Substitutions in a nanobody against a group II intron maturase domain protein

The binder covers a mostly helical surface of a group II intron maturase-specific domain-containing protein from Pseudomonadota. One side of the site presents a threonine, an aspartate and two arginines. The other is a helix bearing tryptophan, isoleucine and alanine, which runs into a glutamine-containing loop, and a basic stretch borders the site.

Target sequence: MAQWRGGLYGVSFLPGASPRALKEVRKAVRNWGLQRRSDKGLTDLARMFNPYIRGWIGYFSCFYKSALYPTLRQIDAHLLRWVARKFKRFRERPRGARAWLAKIIRAQPGLFAHWSLLYGRPGAGSRMS

The binder is a 123-residue nanobody (VHH), with this starting sequence: EVQLVESGGGLVQPGGSLRLSCAASGFTLSDFWVSWVRQAPGKGLEWIGTISDGGDTEYNPSLKSLVTISRDNSKNTLYLQMNSLRAEDTATYYCAALGDYYDDDDGDVKLYWGQGTTVTVSS

All structures here are computed rather than measured, and every effect on binding is a prediction drawn from them. Numbering is sequential along each chain and follows no antibody scheme. Each mutant is built on the best design so far, called the template, and every substitution is in the binder.

Mutant 1. Relative to the template, changing Trp33 to Ser, Ala97 to Leu and Asp108 to Trp makes the nanobody a far poorer predicted binder. In the starting design, Trp33 of CDR1 rests against target Thr43 and Leu111, and its backbone hydrogen-bonds to target Gln108. In CDR3, Ala97 grazes that glutamine and Asp108 forms a salt bridge with target Arg89. The mutant has no reliable modelled pose. Losing an aromatic surface and an ion pair could both matter, but the effects cannot be separated.

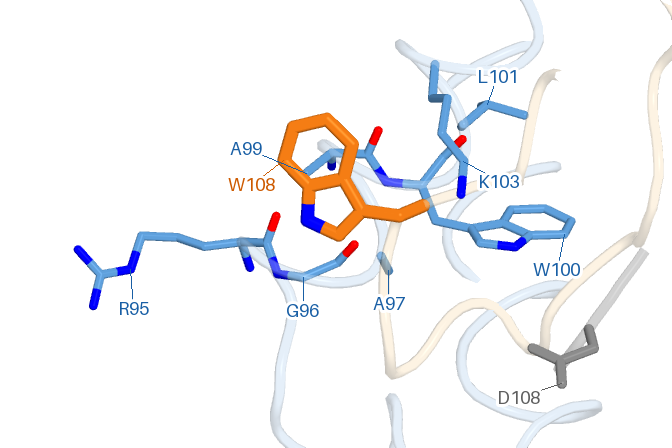
Asp108 to Trp, laid onto the earlier pose near target Trp100 and Lys103, with the old side chain gray, the new one orange and target residues blue. Throughout, dashed lines are the polar contacts of just the one model drawn; only those that persist from model to model count as bonds in the text.

Mutant 2. Introduce Glu58 to Trp and the result is a large decline in predicted binding. Glu58 in CDR2 pairs with target Arg54, and with tryptophan there the binder cannot be placed with confidence. A bulky, neutral indole is probably a poor replacement for a carboxylate facing this arginine.

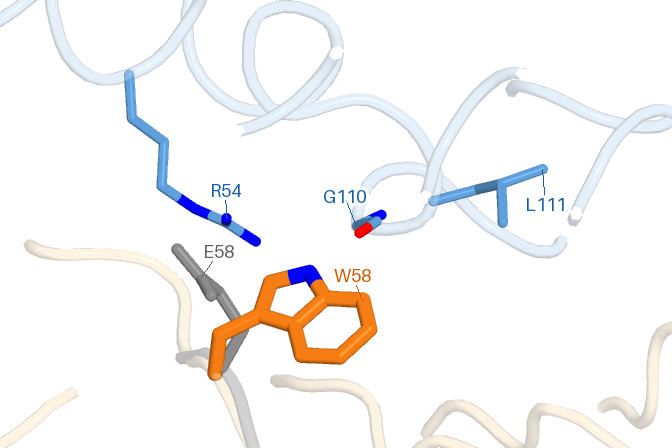
Glu58 to Trp, laid onto the earlier pose, with target Arg54, Gly110 and Leu111.

Mutant 3. The Val34 to Ile substitution sharply reduces predicted affinity for the target. Val34 in CDR1 only brushes target Gln108, yet one added carbon leaves the complex without a dependable pose. So light a contact does not explain the loss.

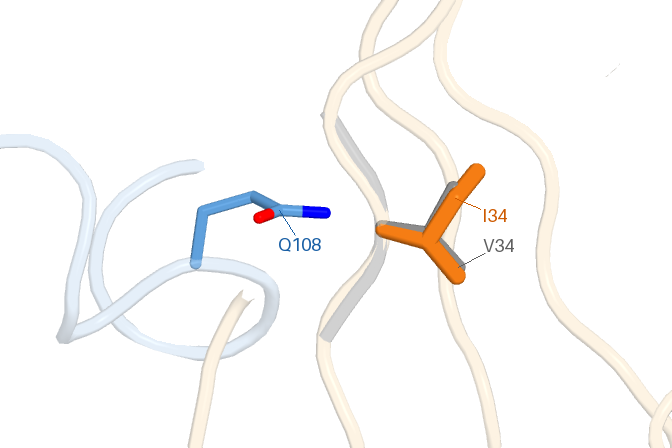
Val34 to Ile, laid onto the earlier pose, with target Gln108.

Mutant 4. Asp100 to Asn is predicted to be affinity-enhancing. Asp100 in CDR3 sits against target Gly41 and Thr43, hydrogen-bonding to the backbone of Leu42 and Thr43 and to the Thr43 side chain, but it also lies close to the like charge of target Asp44. Asn100 keeps only the packing and side-chain bond with Thr43. In this background, relief of the repulsion may outweigh the lost bonds. This mutant becomes the template.

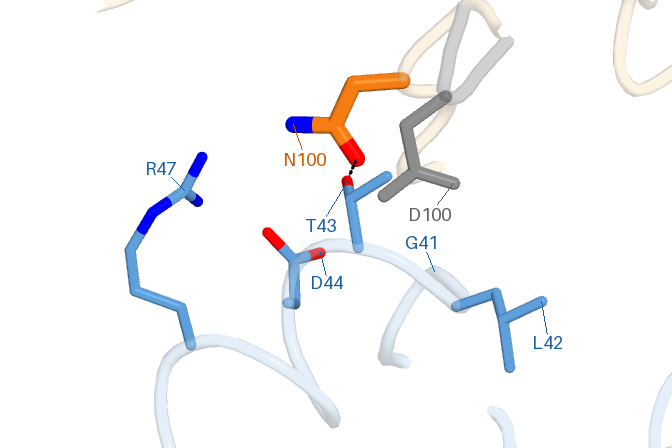
Asp100 to Asn, with target Gly41, Leu42, Thr43 and Asp44.

Mutant 5. The Val34 to Leu mutant is a weaker predicted binder than the template. Leucine grazes target Gln108 just as valine does, while framework Val37 loses its contact with target Pro109. Both larger side chains tried here fare worse, which suggests that extra bulk at position 34 disturbs the interface indirectly.

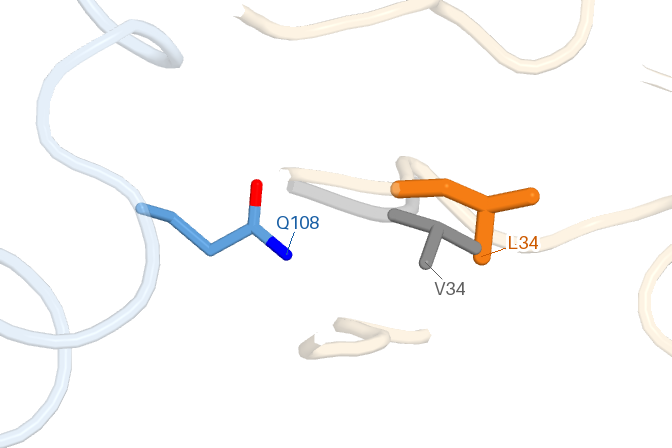
Val34 to Leu, with target Gln108.

Mutant 6. Status of Phe32 to Tyr, Asn100 to Asp and Leu111 to Ile: predicted affinity greatly diminished versus the template. Beforehand, Phe32 in CDR1 has no lasting target contact, Asn100 bonds to target Thr43, and Leu111 in CDR3 lies against the target helix carrying Ala107. No convincing complex emerges afterwards. Undoing the earlier gain at position 100 may contribute, but the loss cannot be assigned to one substitution.

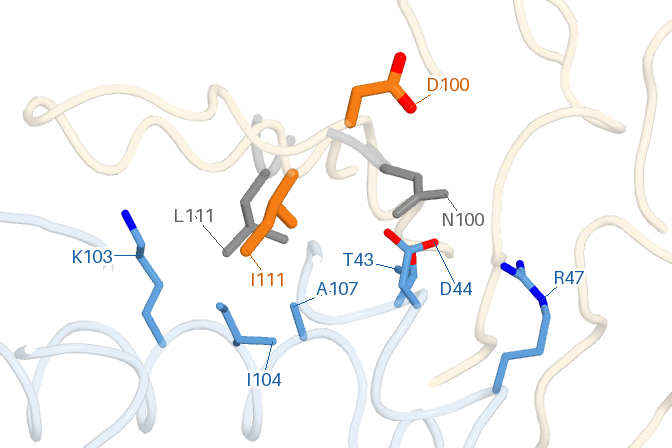
Leu111 to Ile and Asn100 to Asp, with target Thr43, Asp44, Lys103, Ile104 and Ala107.

Mutant 7. Relative to the template, Asp106 to Arg makes the nanobody a better predicted binder. Asp106 in CDR3 uses its backbone to hydrogen-bond with target Arg89. The new arginine packs against Arg89 instead, and binder Asn100 gains a bond to the backbone of target Thr43. Charge pairing cannot explain a gain beside another arginine, so the longer side chain may be helping the loop settle. Arg106 joins Asn100 in the template.

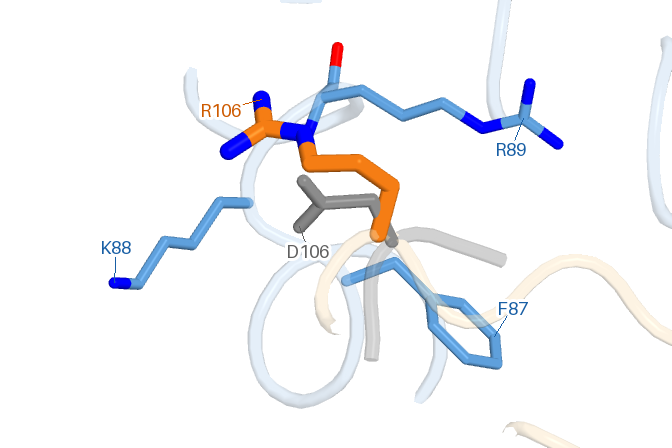
Asp106 to Arg, with target Phe87, Lys88 and Arg89.

Mutant 8. Introduce Ser35 to Asn, Ala97 to Ser and Asp108 to Asn, and modelled binding declines steeply. In the template, Ser35 of CDR1 hydrogen-bonds to target Gln108, Ala97 lightly touches the same residue, and Asp108 packs and pairs with target Arg89. The mutant's placement is uncertain. Crowding around the glutamine and loss of the salt bridge are both possible causes.

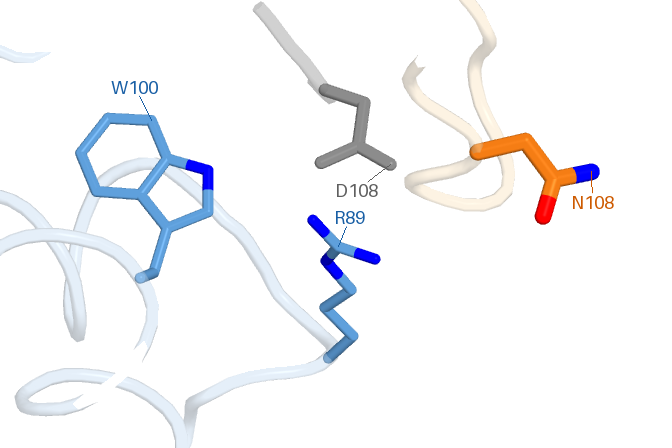
Asp108 to Asn, laid onto the earlier pose, with target Arg89 and Trp100.

Mutant 9. The Asp53 to Lys substitution greatly reduces computed affinity. Asp53 in CDR2 forms a salt bridge with target Arg47, and the lysine mutant finds no trustworthy pose. Reversing the charge likely turns attraction into repulsion. Together with mutant 2, this suggests that both CDR2 acids help anchor the binder.

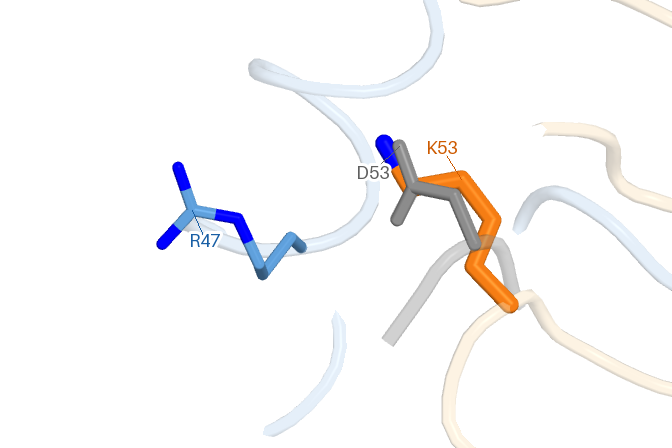
Asp53 to Lys, with target Arg47.

Mutant 10. The combination of Glu58 to Asn, Asn100 to Val and Asp108 to Glu is predicted to be strongly affinity-lowering. In the template, Glu58 pairs with target Arg54 and Asp108 with target Arg89, while Asn100 now hydrogen-bonds to target Leu42, Thr43 and Asp44. The new contacts cannot be read because the pose is unreliable. Glu108 keeps its charge, but Asn58 cannot form a salt bridge and the Val100 side chain cannot hydrogen-bond, so several losses may add up.

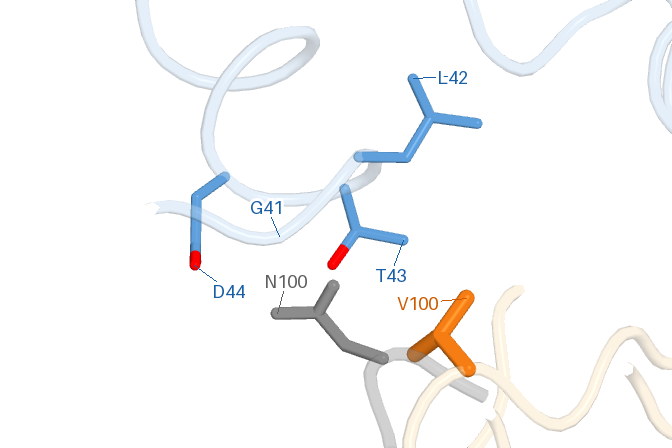
Asn100 to Val, with target Gly41, Leu42, Thr43 and Asp44.

Mutant 11. The Leu111 to Ile mutant is about the same as the template in predicted binding. Leucine contacts target Lys103 and Ala107, whereas isoleucine contacts Lys103 and Ile104. Elsewhere, binder Tyr102 meets target Gly41 and the binder's Gly107 backbone bonds to target Trp100. Against that, binder Arg106 approaches the like charge of target Arg89, and Asn100 loses its contact with target Gly41 and its bonds to the target backbone. The changes appear to cancel, and the template keeps leucine. Isoleucine alone is thus unlikely to explain mutant 6.

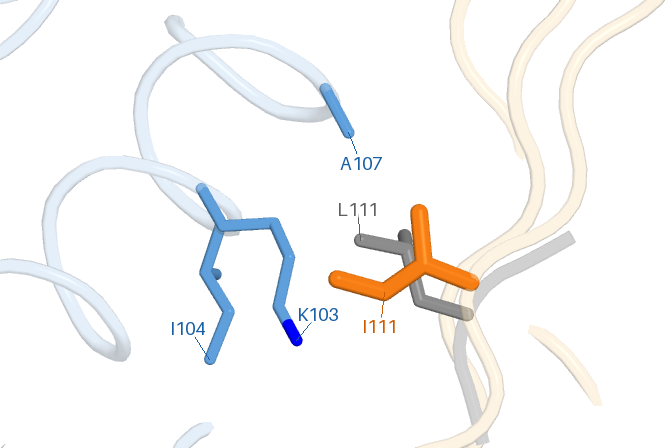
Leu111 to Ile, with target Lys103, Ile104 and Ala107.

Mutant 12. Status of Asp31 to Lys, Asn100 to Asp and Asp104 to Ser: predicted affinity improved over the template. Positions 31 in CDR1 and 104 in CDR3 make no persistent target contact before or after. Asp100 keeps the asparagine's contacts with target Gly41, Leu42 and Thr43, but exchanges the bond to Asp44 for a close like charge. Binder Thr50 gains packing against target Gly110. These contacts do not clearly explain the gain. Removing two other acids might make Asp100 easier to accommodate, though no mutant isolates that effect. All three substitutions enter the template.

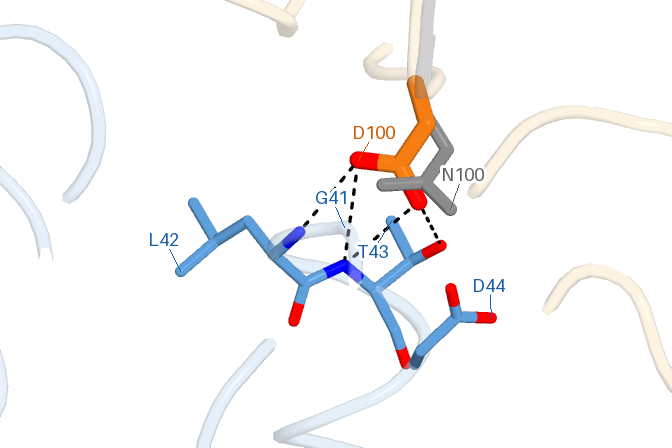
Asn100 to Asp, with target Gly41, Leu42, Thr43 and Asp44.

Mutant 13. Relative to the template, changing Ser35 to Arg, Thr50 to Gln and Gly107 to Ile gives a far poorer predicted binder. Ser35 bonds to target Gln108, Thr50 in CDR2 lies against target Gly110, and Gly107 in CDR3 skims target Phe87. With all three enlarged, no well-defined complex results. Crowding against the target loop or reduced CDR3 flexibility could be responsible.

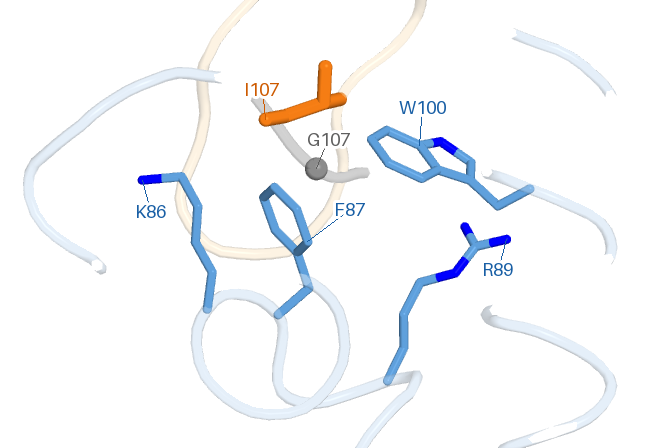
Gly107 to Ile, with target Lys86, Phe87, Arg89 and Trp100.

Mutant 14. Introduce Asp108 to Ser and predicted binding improves. In this template Asp108 no longer pairs with target Arg89 and instead presses against target Phe87. Serine only grazes that ring, and the backbone of binder Arg106 gains a hydrogen bond to target Lys86. An unpaired carboxylate beside a nonpolar ring is plausibly a liability that a small, neutral side chain removes. Ser108 is carried forward.

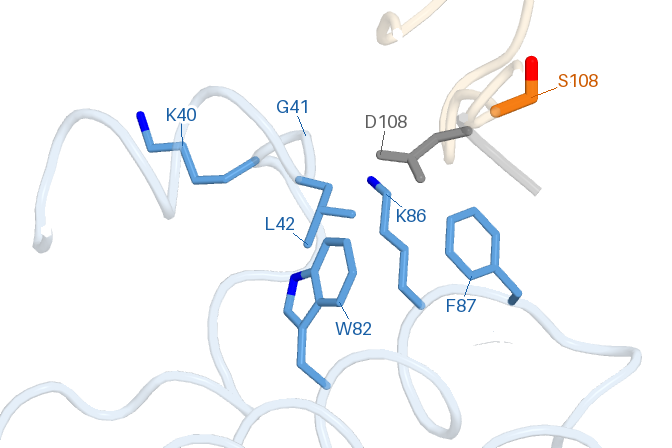
Asp108 to Ser, with target Trp82, Lys86 and Phe87.

Mutant 15. The Ser35 to Gln, Ala96 to Leu and Leu98 to Trp substitutions together severely reduce expected affinity. All three original residues meet target Gln108: Ser35 and the Ala96 backbone by hydrogen bonds, and Leu98 by packing. The two CDR3 residues also contact the target helix, Ala96 at Ala107 and Leu98 at Ile104. The mutant has no credible pose, probably because this snug region cannot take so much added volume.

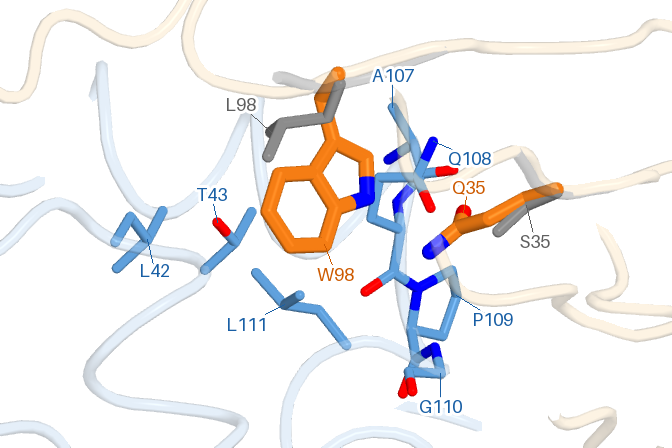
Leu98 to Trp and Ser35 to Gln, laid onto the earlier pose, with target Thr43, Ala107, Gln108 and Pro109.

Mutant 16. Arg106 to Asp is predicted to be affinity-lowering. Binder Arg106 now hydrogen-bonds to the backbone of target Arg85 and Lys86, and its own backbone bonds to Lys86. Aspartate replaces these with a salt bridge to target Arg89, while binder Asp100 gains contact with target Leu42. Arginine can reach and donate to backbone carbonyls, which seems worth more here than the ion pair. The preference agrees with mutant 7, and arginine stays.

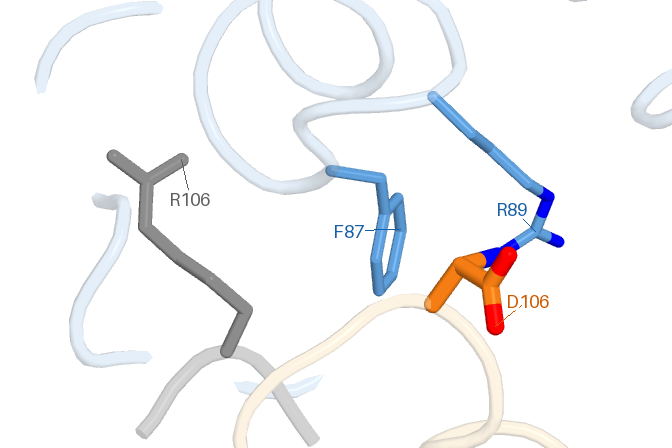
Arg106 to Asp, with the old binder laid onto the new pose near target Phe87 and Arg89.

Mutant 17. The Tyr102 to Phe mutant is a much weaker predicted binder than the template. Tyr102 in CDR3 hydrogen-bonds to target Asp44, whereas phenylalanine makes only a glancing contact with target Lys86. The two differ by just a hydroxyl, so that bond probably matters a great deal, perhaps also by holding the ring in place.

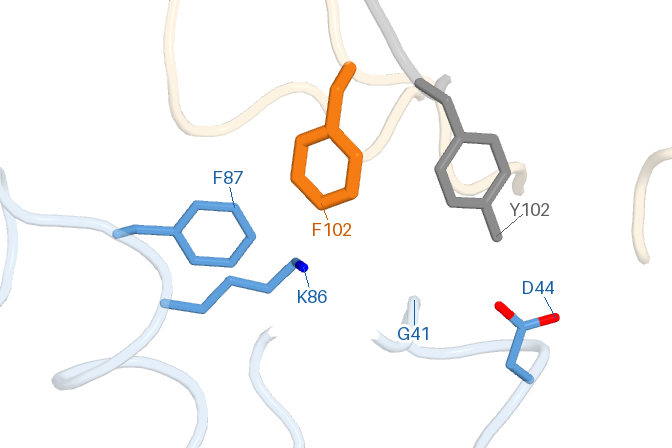
Tyr102 to Phe, with target Gly41, Asp44, Lys86 and Phe87.

Mutant 18. Status of Asp56 to Ser, Tyr102 to Gly and Arg106 to Asp: predicted affinity diminished versus the template. Position 56 in CDR2 has no stable target contact in either form. Gly102 loses the bond to target Asp44, and Asp106 gives up the bonds to target Arg85 and Lys86 to pack and pair with Arg89. The direction fits the previous two mutants, but the contacts do not explain why the loss is smaller than with Phe102 alone.

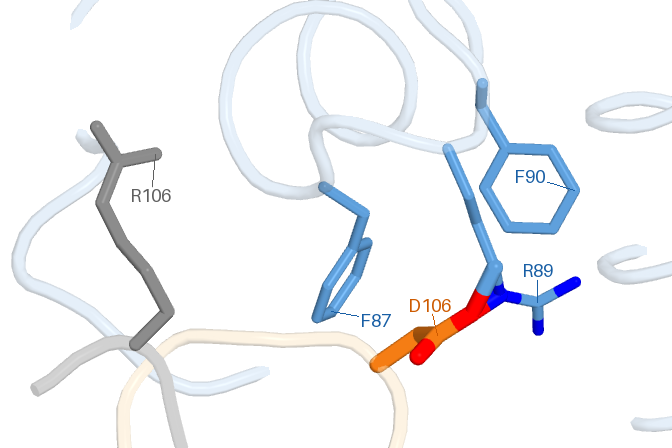
Arg106 to Asp, with the old binder laid onto the new pose near target Phe87, Arg89 and Phe90.

The best design overall is mutant 14: EVQLVESGGGLVQPGGSLRLSCAASGFTLSKFWVSWVRQAPGKGLEWIGTISDGGDTEYNPSLKSLVTISRDNSKNTLYLQMNSLRAEDTATYYCAALGDYYDSDRGSVKLYWGQGTTVTVSS

It carries Asp31 to Lys, Asp104 to Ser, Asp106 to Arg and Asp108 to Ser, with position 100 back at its original aspartate. It is predicted to bind far better than the starting design, and its interface is modelled with confidence.

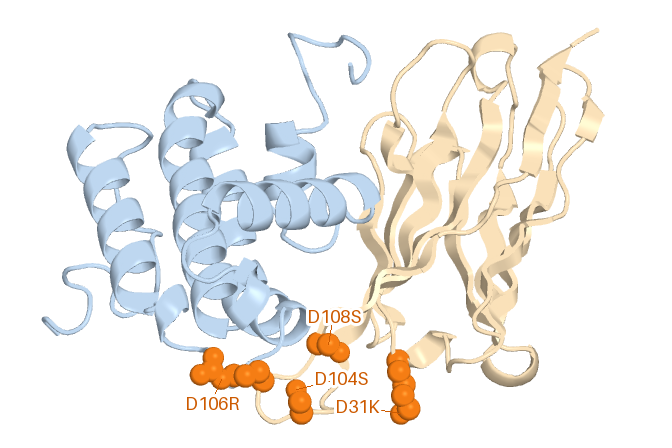
The whole final complex, with the target pale blue, the binder pale orange and the side chains that differ from the start as orange spheres.

The predictions favor a binder that fits closely around target Gln108, using Trp33, small residues at Ser35 and Ala96, and Leu98, with valine kept at position 34. Nonpolar contacts extend this core: binder Trp47 covers target Pro109 and Gly110, while binder Val109, Leu111 and Trp113 line the helix from target Trp100 to Ala107. Isoleucine serves about equally at binder position 111. Every mutant that adds bulk around the glutamine fares worse, although most carry several substitutions.

Among the binder's polar positions, the predictions favor acids at 53 and 58 facing target Arg47 and Arg54, a tyrosine hydroxyl at 102 for target Asp44, and arginine at 106 for the backbone of target Arg85 and Lys86. Position 100 suits a short hydrogen-bonding side chain at target Thr43, either Asp or Asn depending on the background. Serine is preferred at binder position 108 once its salt bridge is gone, while Lys31 and Ser104 are supported only as part of a group. The models argue against removing the paired CDR2 acids or the Tyr102 hydroxyl, and against placing an acid in CDR3 merely because a target arginine is nearby.